# A Helical Minibinder Against an HPt Domain

The starting design was a minibinder of 81 residues, modelled with its first two helices lying against an HPt (histidine-containing phosphotransfer) domain-containing protein from Thalassotalea agarivorans. Every structure and effect on binding described here was computed, and none was measured.

Target sequence: MELLGNIMEKLHLDEALLEGYLSRLGKDTVVKMLDLYLNQVEQYLSDITKAATSSDNSDWTNACHKMKGAAGSVGLLKVYQLSADCEKSALSATQKAQLVEKMAEENNQAIAFFKQWLESV

Starting binder: HLGPEELEKLYAKLRKELKKGIFELIGGMKSPERVKDFLKLVKMVLKQLKKEGVMNEKHFKEMMKEVREEAEKRIKEIRGQ

The predicted pose of the binder on its target:
Amino acid sequence: MELLGNIMEKLHLDEALLEGYLSRLGKDTVVKMLDLYLNQVEQYLSDITKAATSSDNSDWTNACHKMKGAAGSVGLLKVYQLSADCEKSALSATQKAQLVEKMAEENNQAIAFFKQWLESV
Amino acid sequence: HLGPEELEKLYAKLRKELKKGIFELIGGMKSPERVKDFLKLVKMVLKQLKKEGVMNEKHFKEMMKEVREEAEKRIKEIRGQ
């Protein structure tokens, strides 16, 4: 359990980045970073969802780009990679809808691991 | 409730420590995209500190100016490598 949980955390979190934030900016600041991400991420996912059915593919690439930047800045590796892949790929509307659902699932897991990591430090 | 003098003391200490940490993080970044994304994150953090009353609009603008200048300097360094 502990070993599997530790492996999953490392797949989701850029812990070197987060440890850098912690040591240089303090835990209170890292907590604020998570809270700010939480306050914005639902809007990002909503925008990506709307873009999945847009006739203008630039809506999709722009929405994915914003999610990629936000996830990357707080070290959410799997969310970052998924957003980057979505931004660059030629996708059908059906494929986009499926990837939005996957992104929401990965985001929920990443947040859980981030909170768990914050409790351990 | 902090008066103006107490707020200035709090801000002076916070600015020194937070700026040092932010500049060190920027200095370690290796791509302009990473620096730009970090700058956006810093702006959101400073906006939240302002909302919480830890700094005022003048403090926010001063801090953002300094951080933005350091970010631009780092991006120029990266592109010159």

On the binder's first helix, L25 rested against target Y21, R24 and L25. The second helix supplied most of the contacts, with L41 nestled among target Y21, M33, S73 and V74. Around this center, binder E24, E33 and E52 formed salt bridges with target R24, K68 and K32, respectively. All substitutions were in the binder, and each trial began from the current lead, the best design up to that point.

## The rim of the interface

Trial 1 made E24D and E52Q, at the glutamates paired with target R24 and K32. Applied to the starting design, the pair was predicted to disfavor binding. No reliable pose emerged. Shortening one acid and neutralizing the other may have weakened both salt bridges.

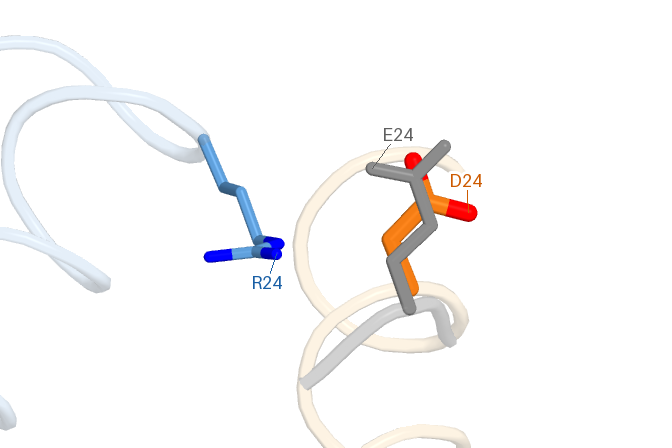
E24D beside target R24, with the old side chain gray, the new one orange and target residues blue. The close-ups each come from a single predicted structure, whose polar contacts are dashed; the text follows the consensus of the predictions, so the two can differ.

Trial 2 combined M44Q and Q48Y, where the methionine had touched target Q40 and the glutamine target L36. The predicted advantage went to the current lead. The variant could not be placed with confidence; lost nonpolar contact or a bulky ring could have been responsible.

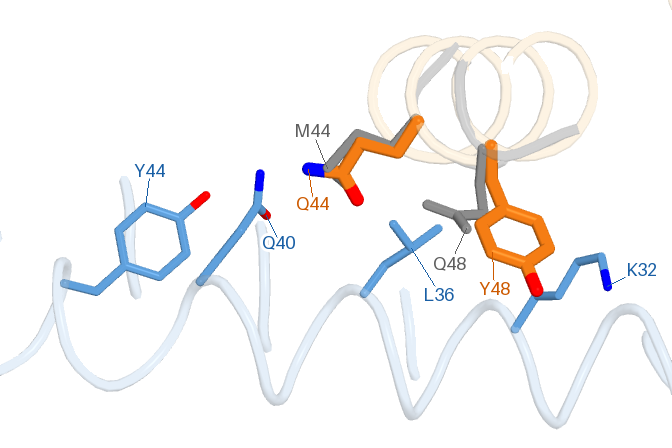
M44Q and Q48Y overlaid on the earlier pose, near target K32, L36 and Q40.

Trial 3 tried Q48Y with E33Q and D37S, replacing acids that had paired with target K68 and rested on target G69. With these substitutions, the binder was expected to bind less tightly. Its position was again uncertain. Both tyrosine variants had now fallen short, though neither tested that residue alone.

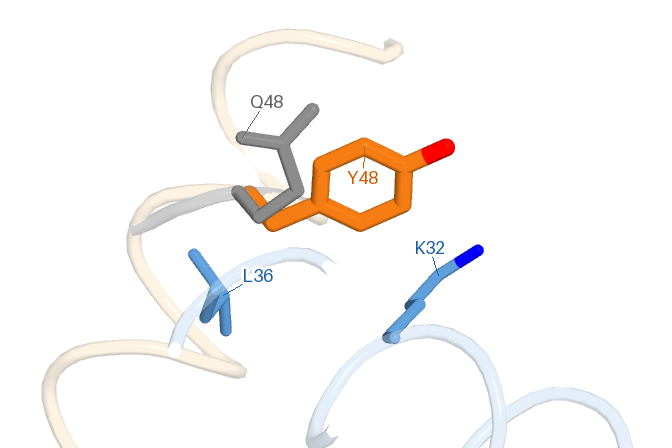
Q48Y overlaid on the earlier pose, near target K32 and L36.

Trial 4 brought L18V, G21L and F38Y. Binder L18 had grazed target L25 and T29, G21 had grazed target R24 and L25, and F38 had leaned on target Y21. Predicted affinity turned out lower. There was no dependable pose to inspect, but leucine may have needed room that glycine had left free.

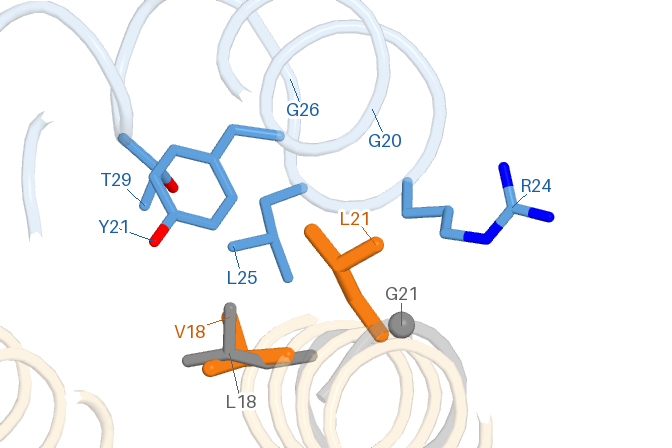
G21L and L18V overlaid on the earlier pose, near target Y21, R24, L25 and T29.

Trial 5 introduced R34Y and E52Y. The arginine had hydrogen-bonded to the backbone of target G72, and the glutamate had paired with target K32. Given these tyrosines, the variant was expected to fall short of the current lead. Its placement was unresolved, possibly because both polar links had been disturbed, and the starting design stayed in front.

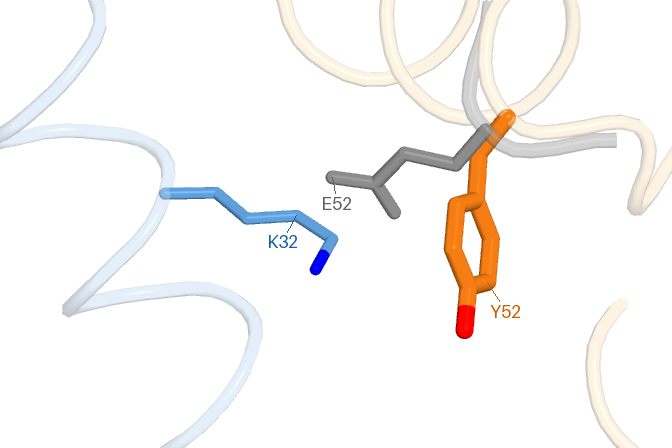
E52Y overlaid on the earlier pose, beside target K32.

## The center and the patch around target R24

Trial 6 paired L41M, in the central pocket, with Q48E, next to target L36. The combination was predicted to be about neutral for binding and was not kept. M41 retained target M33 and S73 but lost Y21 and V74, while E48 lay against target K32. A small loss and a small gain might have cancelled, or neither mattered much.

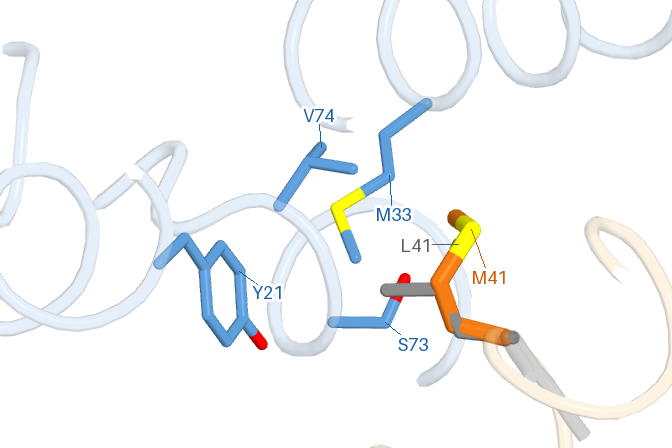
L41M among target Y21, M33, S73 and V74.

Trial 7 made G28D alone, at a glycine with no steady target contact. Applied to the current lead, it was predicted to favor binding strongly, and the variant took over. D28 formed a salt bridge with target R24, already the partner of binder E24. Arginine's broad, positively charged tip can engage two carboxylates, which probably explained the gain.

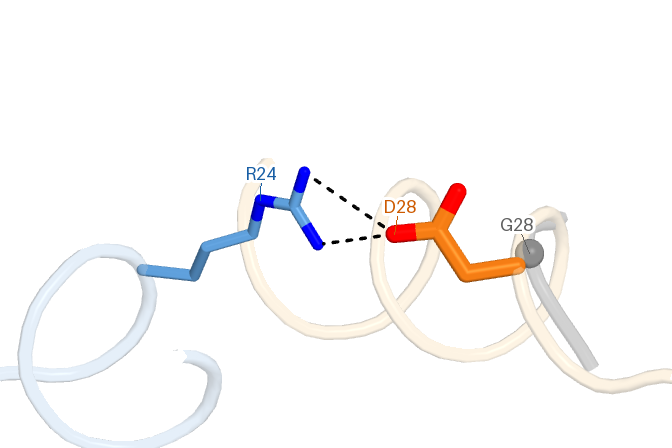
G28D beside target R24.

Trial 8 combined E17K, Q48E and E69K. Binder E17 had just brushed target R24, Q48 now lay against target K32, and E69, on the third helix, had no lasting contact. The predicted advantage went to the variant, and all three were carried forward. Each position kept much the same contacts. An acid beside target K32 made electrostatic sense, but the credit could not be divided among the three.

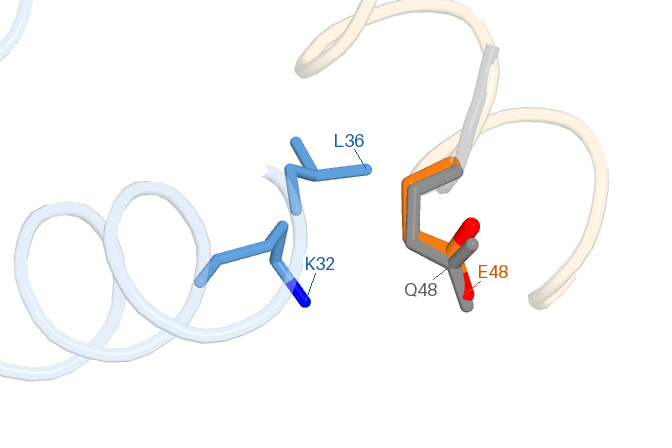
Q48E near target K32 and L36.

Trial 9 made L25D and D28G. The leucine had been covering target G20, Y21, R24 and L25, and the aspartate had paired with target R24. With both replaced, the binder was expected to bind far less tightly. No trustworthy pose remained. The variant gave up the helpful aspartate and probably also paid for putting a charge on a largely nonpolar patch.

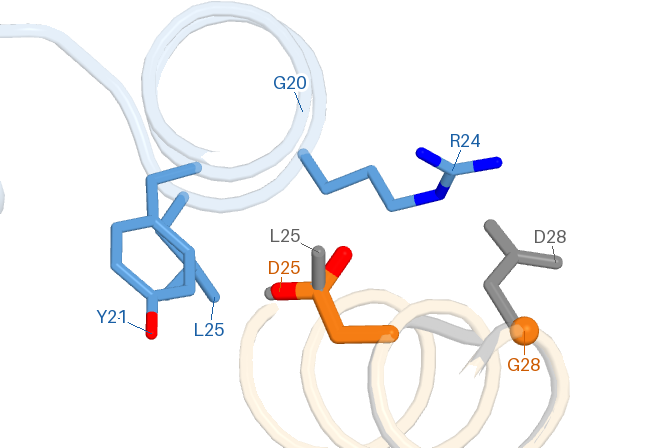
L25D and D28G overlaid on the earlier pose, near target G20, Y21, R24 and L25.

Trial 10 changed the same leucine with L25E and added L49A and E52A, where the old residues had skimmed and paired with target K32, respectively. Predicted affinity turned out far lower. The binder had no well-defined position, even with D28 present. This fitted a need for a hydrophobic residue at binder position 25, although the alanines could also have contributed.

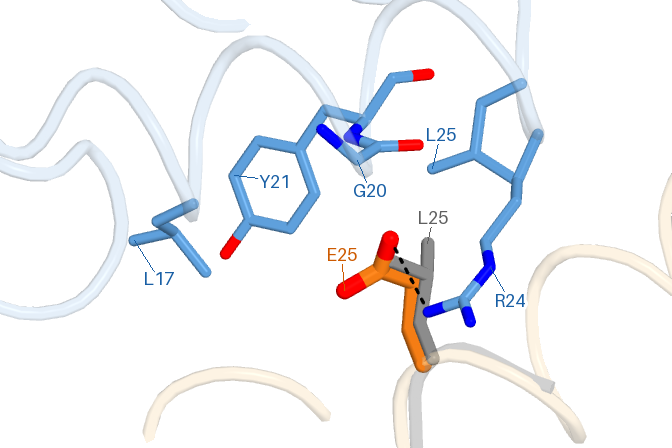
L25E near target L17, G20, Y21, R24 and L25.

## The N-terminal end and the two contact helices

Trial 11 introduced L2P in the N-terminal loop and Y11K in the first helix, neither at a steady contact. Given this pair, the variant was expected to surpass the current lead, and both were kept. The new residues also stayed clear of the target, so the contacts did not explain the gain.

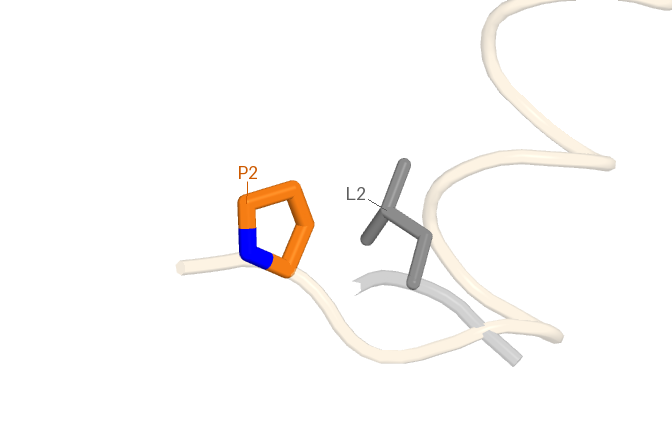
L2P, with the old binder overlaid on the new pose and no target residue close enough to draw.

Trial 12 combined G3S, M44E and H59Q. Only M44 had held steady contacts, with target L36 and Q40. The set was predicted to be unfavorable for binding. E44 still reached target L36 but lost Q40, while S3 and Q59 remained off the interface. A carboxylate was plausibly a poorer neighbor for leucine than methionine had been.

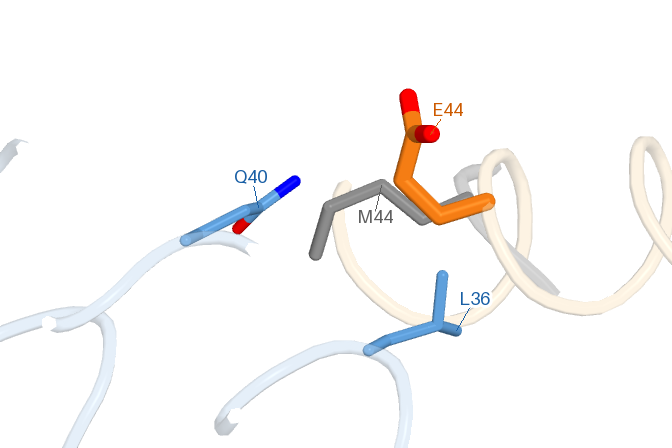
M44E near target L36 and Q40.

Trial 13 made F38N, V45T and E48A. Binder F38 had rested on target Y21, V45 had lightly touched target T29, K32, M33 and L36, and E48 had lain against target K32 and L36. Together, they were predicted to disfavor binding strongly. The pose became uncertain, perhaps because smaller or more polar side chains stripped away packing along the second helix.

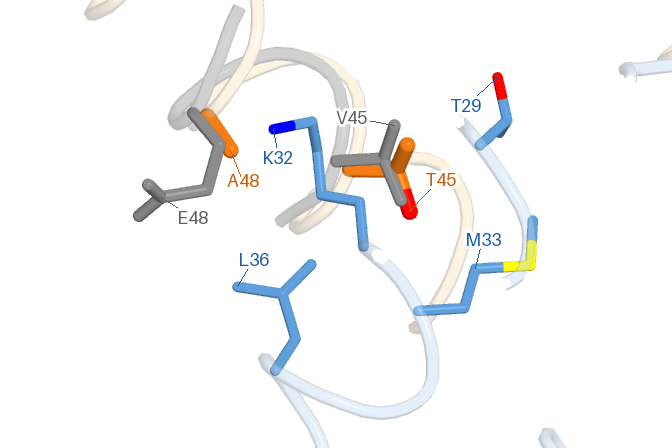
V45T and E48A near target T29, K32, M33 and L36.

Trial 14 tested L41F alone, at the leucine now contacting target M33, S73 and V74. The predicted advantage went to the current lead by a wide margin. F41 touched the same residues, so the contacts alone did not account for the drop. The pocket seemed to tolerate flexible methionine, as in trial 6, but perhaps not a larger, rigid ring.

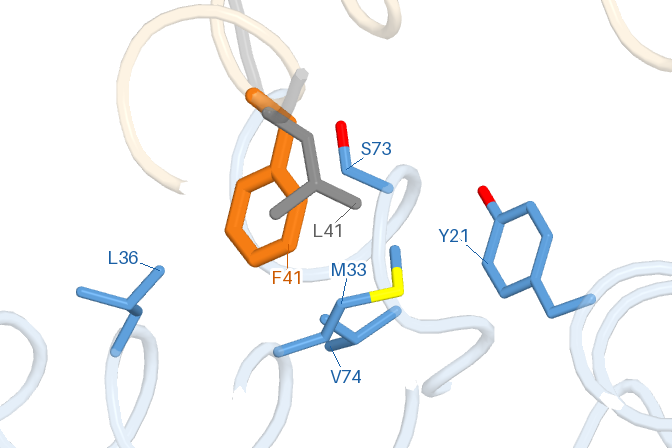
L41F among target Y21, M33, L36, S73 and V74.

Trial 15 brought G21A, I22N and E52V. Binder G21 had skimmed target R24 and L25, I22 had skimmed target L25, and E52 had paired with target K32. With these substitutions, the binder was expected to bind far less tightly. No convincing pose was found. Crowding, added polarity and the missing salt bridge were all possible causes.

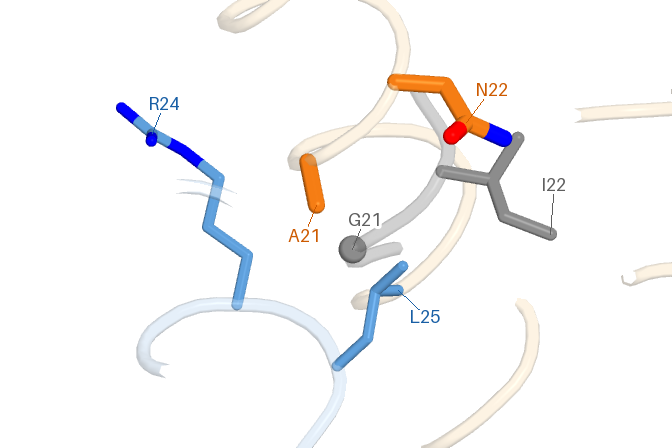
G21A and I22N near target R24 and L25.

Trial 16 combined E24T, F38L and M44P, replacing partners of target R24, target Y21, and target L36 and Q40, respectively. Predicted affinity turned out far lower. The model could not settle on a placement. Besides losing an acid and an aromatic ring, the variant put proline inside a helix, where it tends to disrupt backbone hydrogen bonds.

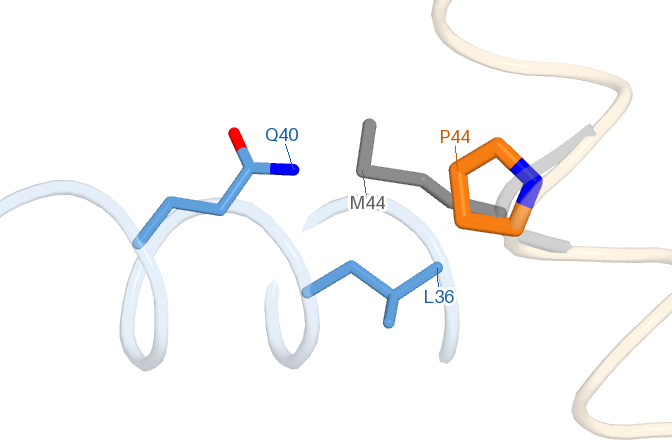
M44P near target L36 and Q40.

Trial 17 paired M44E, again facing target L36 and Q40, with K50R, at a position without steady contact. Given these substitutions, the variant was expected to fall short of the current lead. E44 once more lost target Q40, and R50 gained no partner. The same result with different companions pointed to M44E as the likely cause.

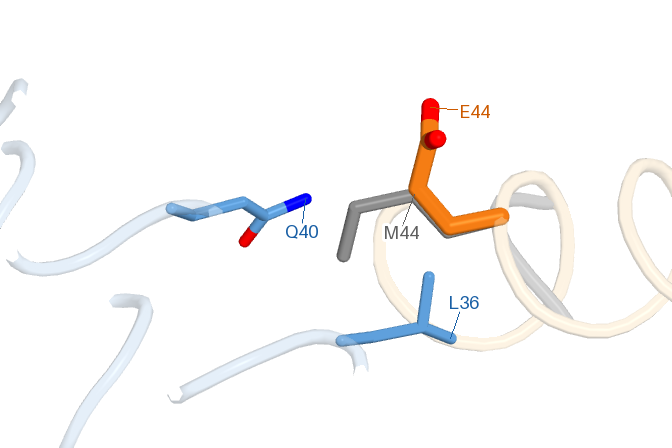
M44E beside target L36 and Q40.

## The whole interface

The best design came from trial 11 and carried L2P, Y11K, E17K, G28D, Q48E and E69K. It had a confidently modelled interface and was predicted to bind far better than the start.

Final binder: HPGPEELEKLKAKLRKKLKKGIFELIGDMKSPERVKDFLKLVKMVLKELKKEGVMNEKHFKEMMKEVRKEAEKRIKEIRGQ

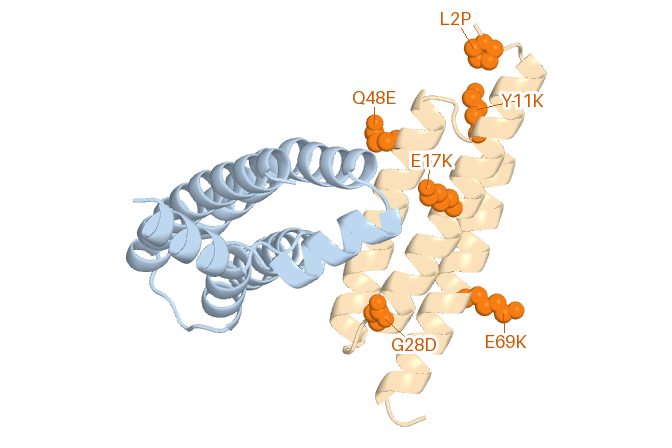
The final complex, with the target pale blue, the binder pale orange and side chains that differ from the start as orange spheres.

For this target, the predictions favored a hydrophobic center bordered by acids. The clearest gain came from binder D28 joining E24 at target R24. Binder E33 paired with target K68, while E52 and E48 sat by target K32. Every variant lacking E52 fared worse, though each carried other changes.

In the center, the favored design kept leucine at binder position 41 against target M33, S73 and V74, leucine at 25 and phenylalanine at 38 against target Y21, and methionine at 44 over target L36 and Q40. The predictions argued most directly against phenylalanine at binder position 41 and glutamate at 44. More tentatively, since the substitutions came in groups, they discouraged acids at 25, tyrosine at 48, replacing G21 or F38, and proline within the second helix.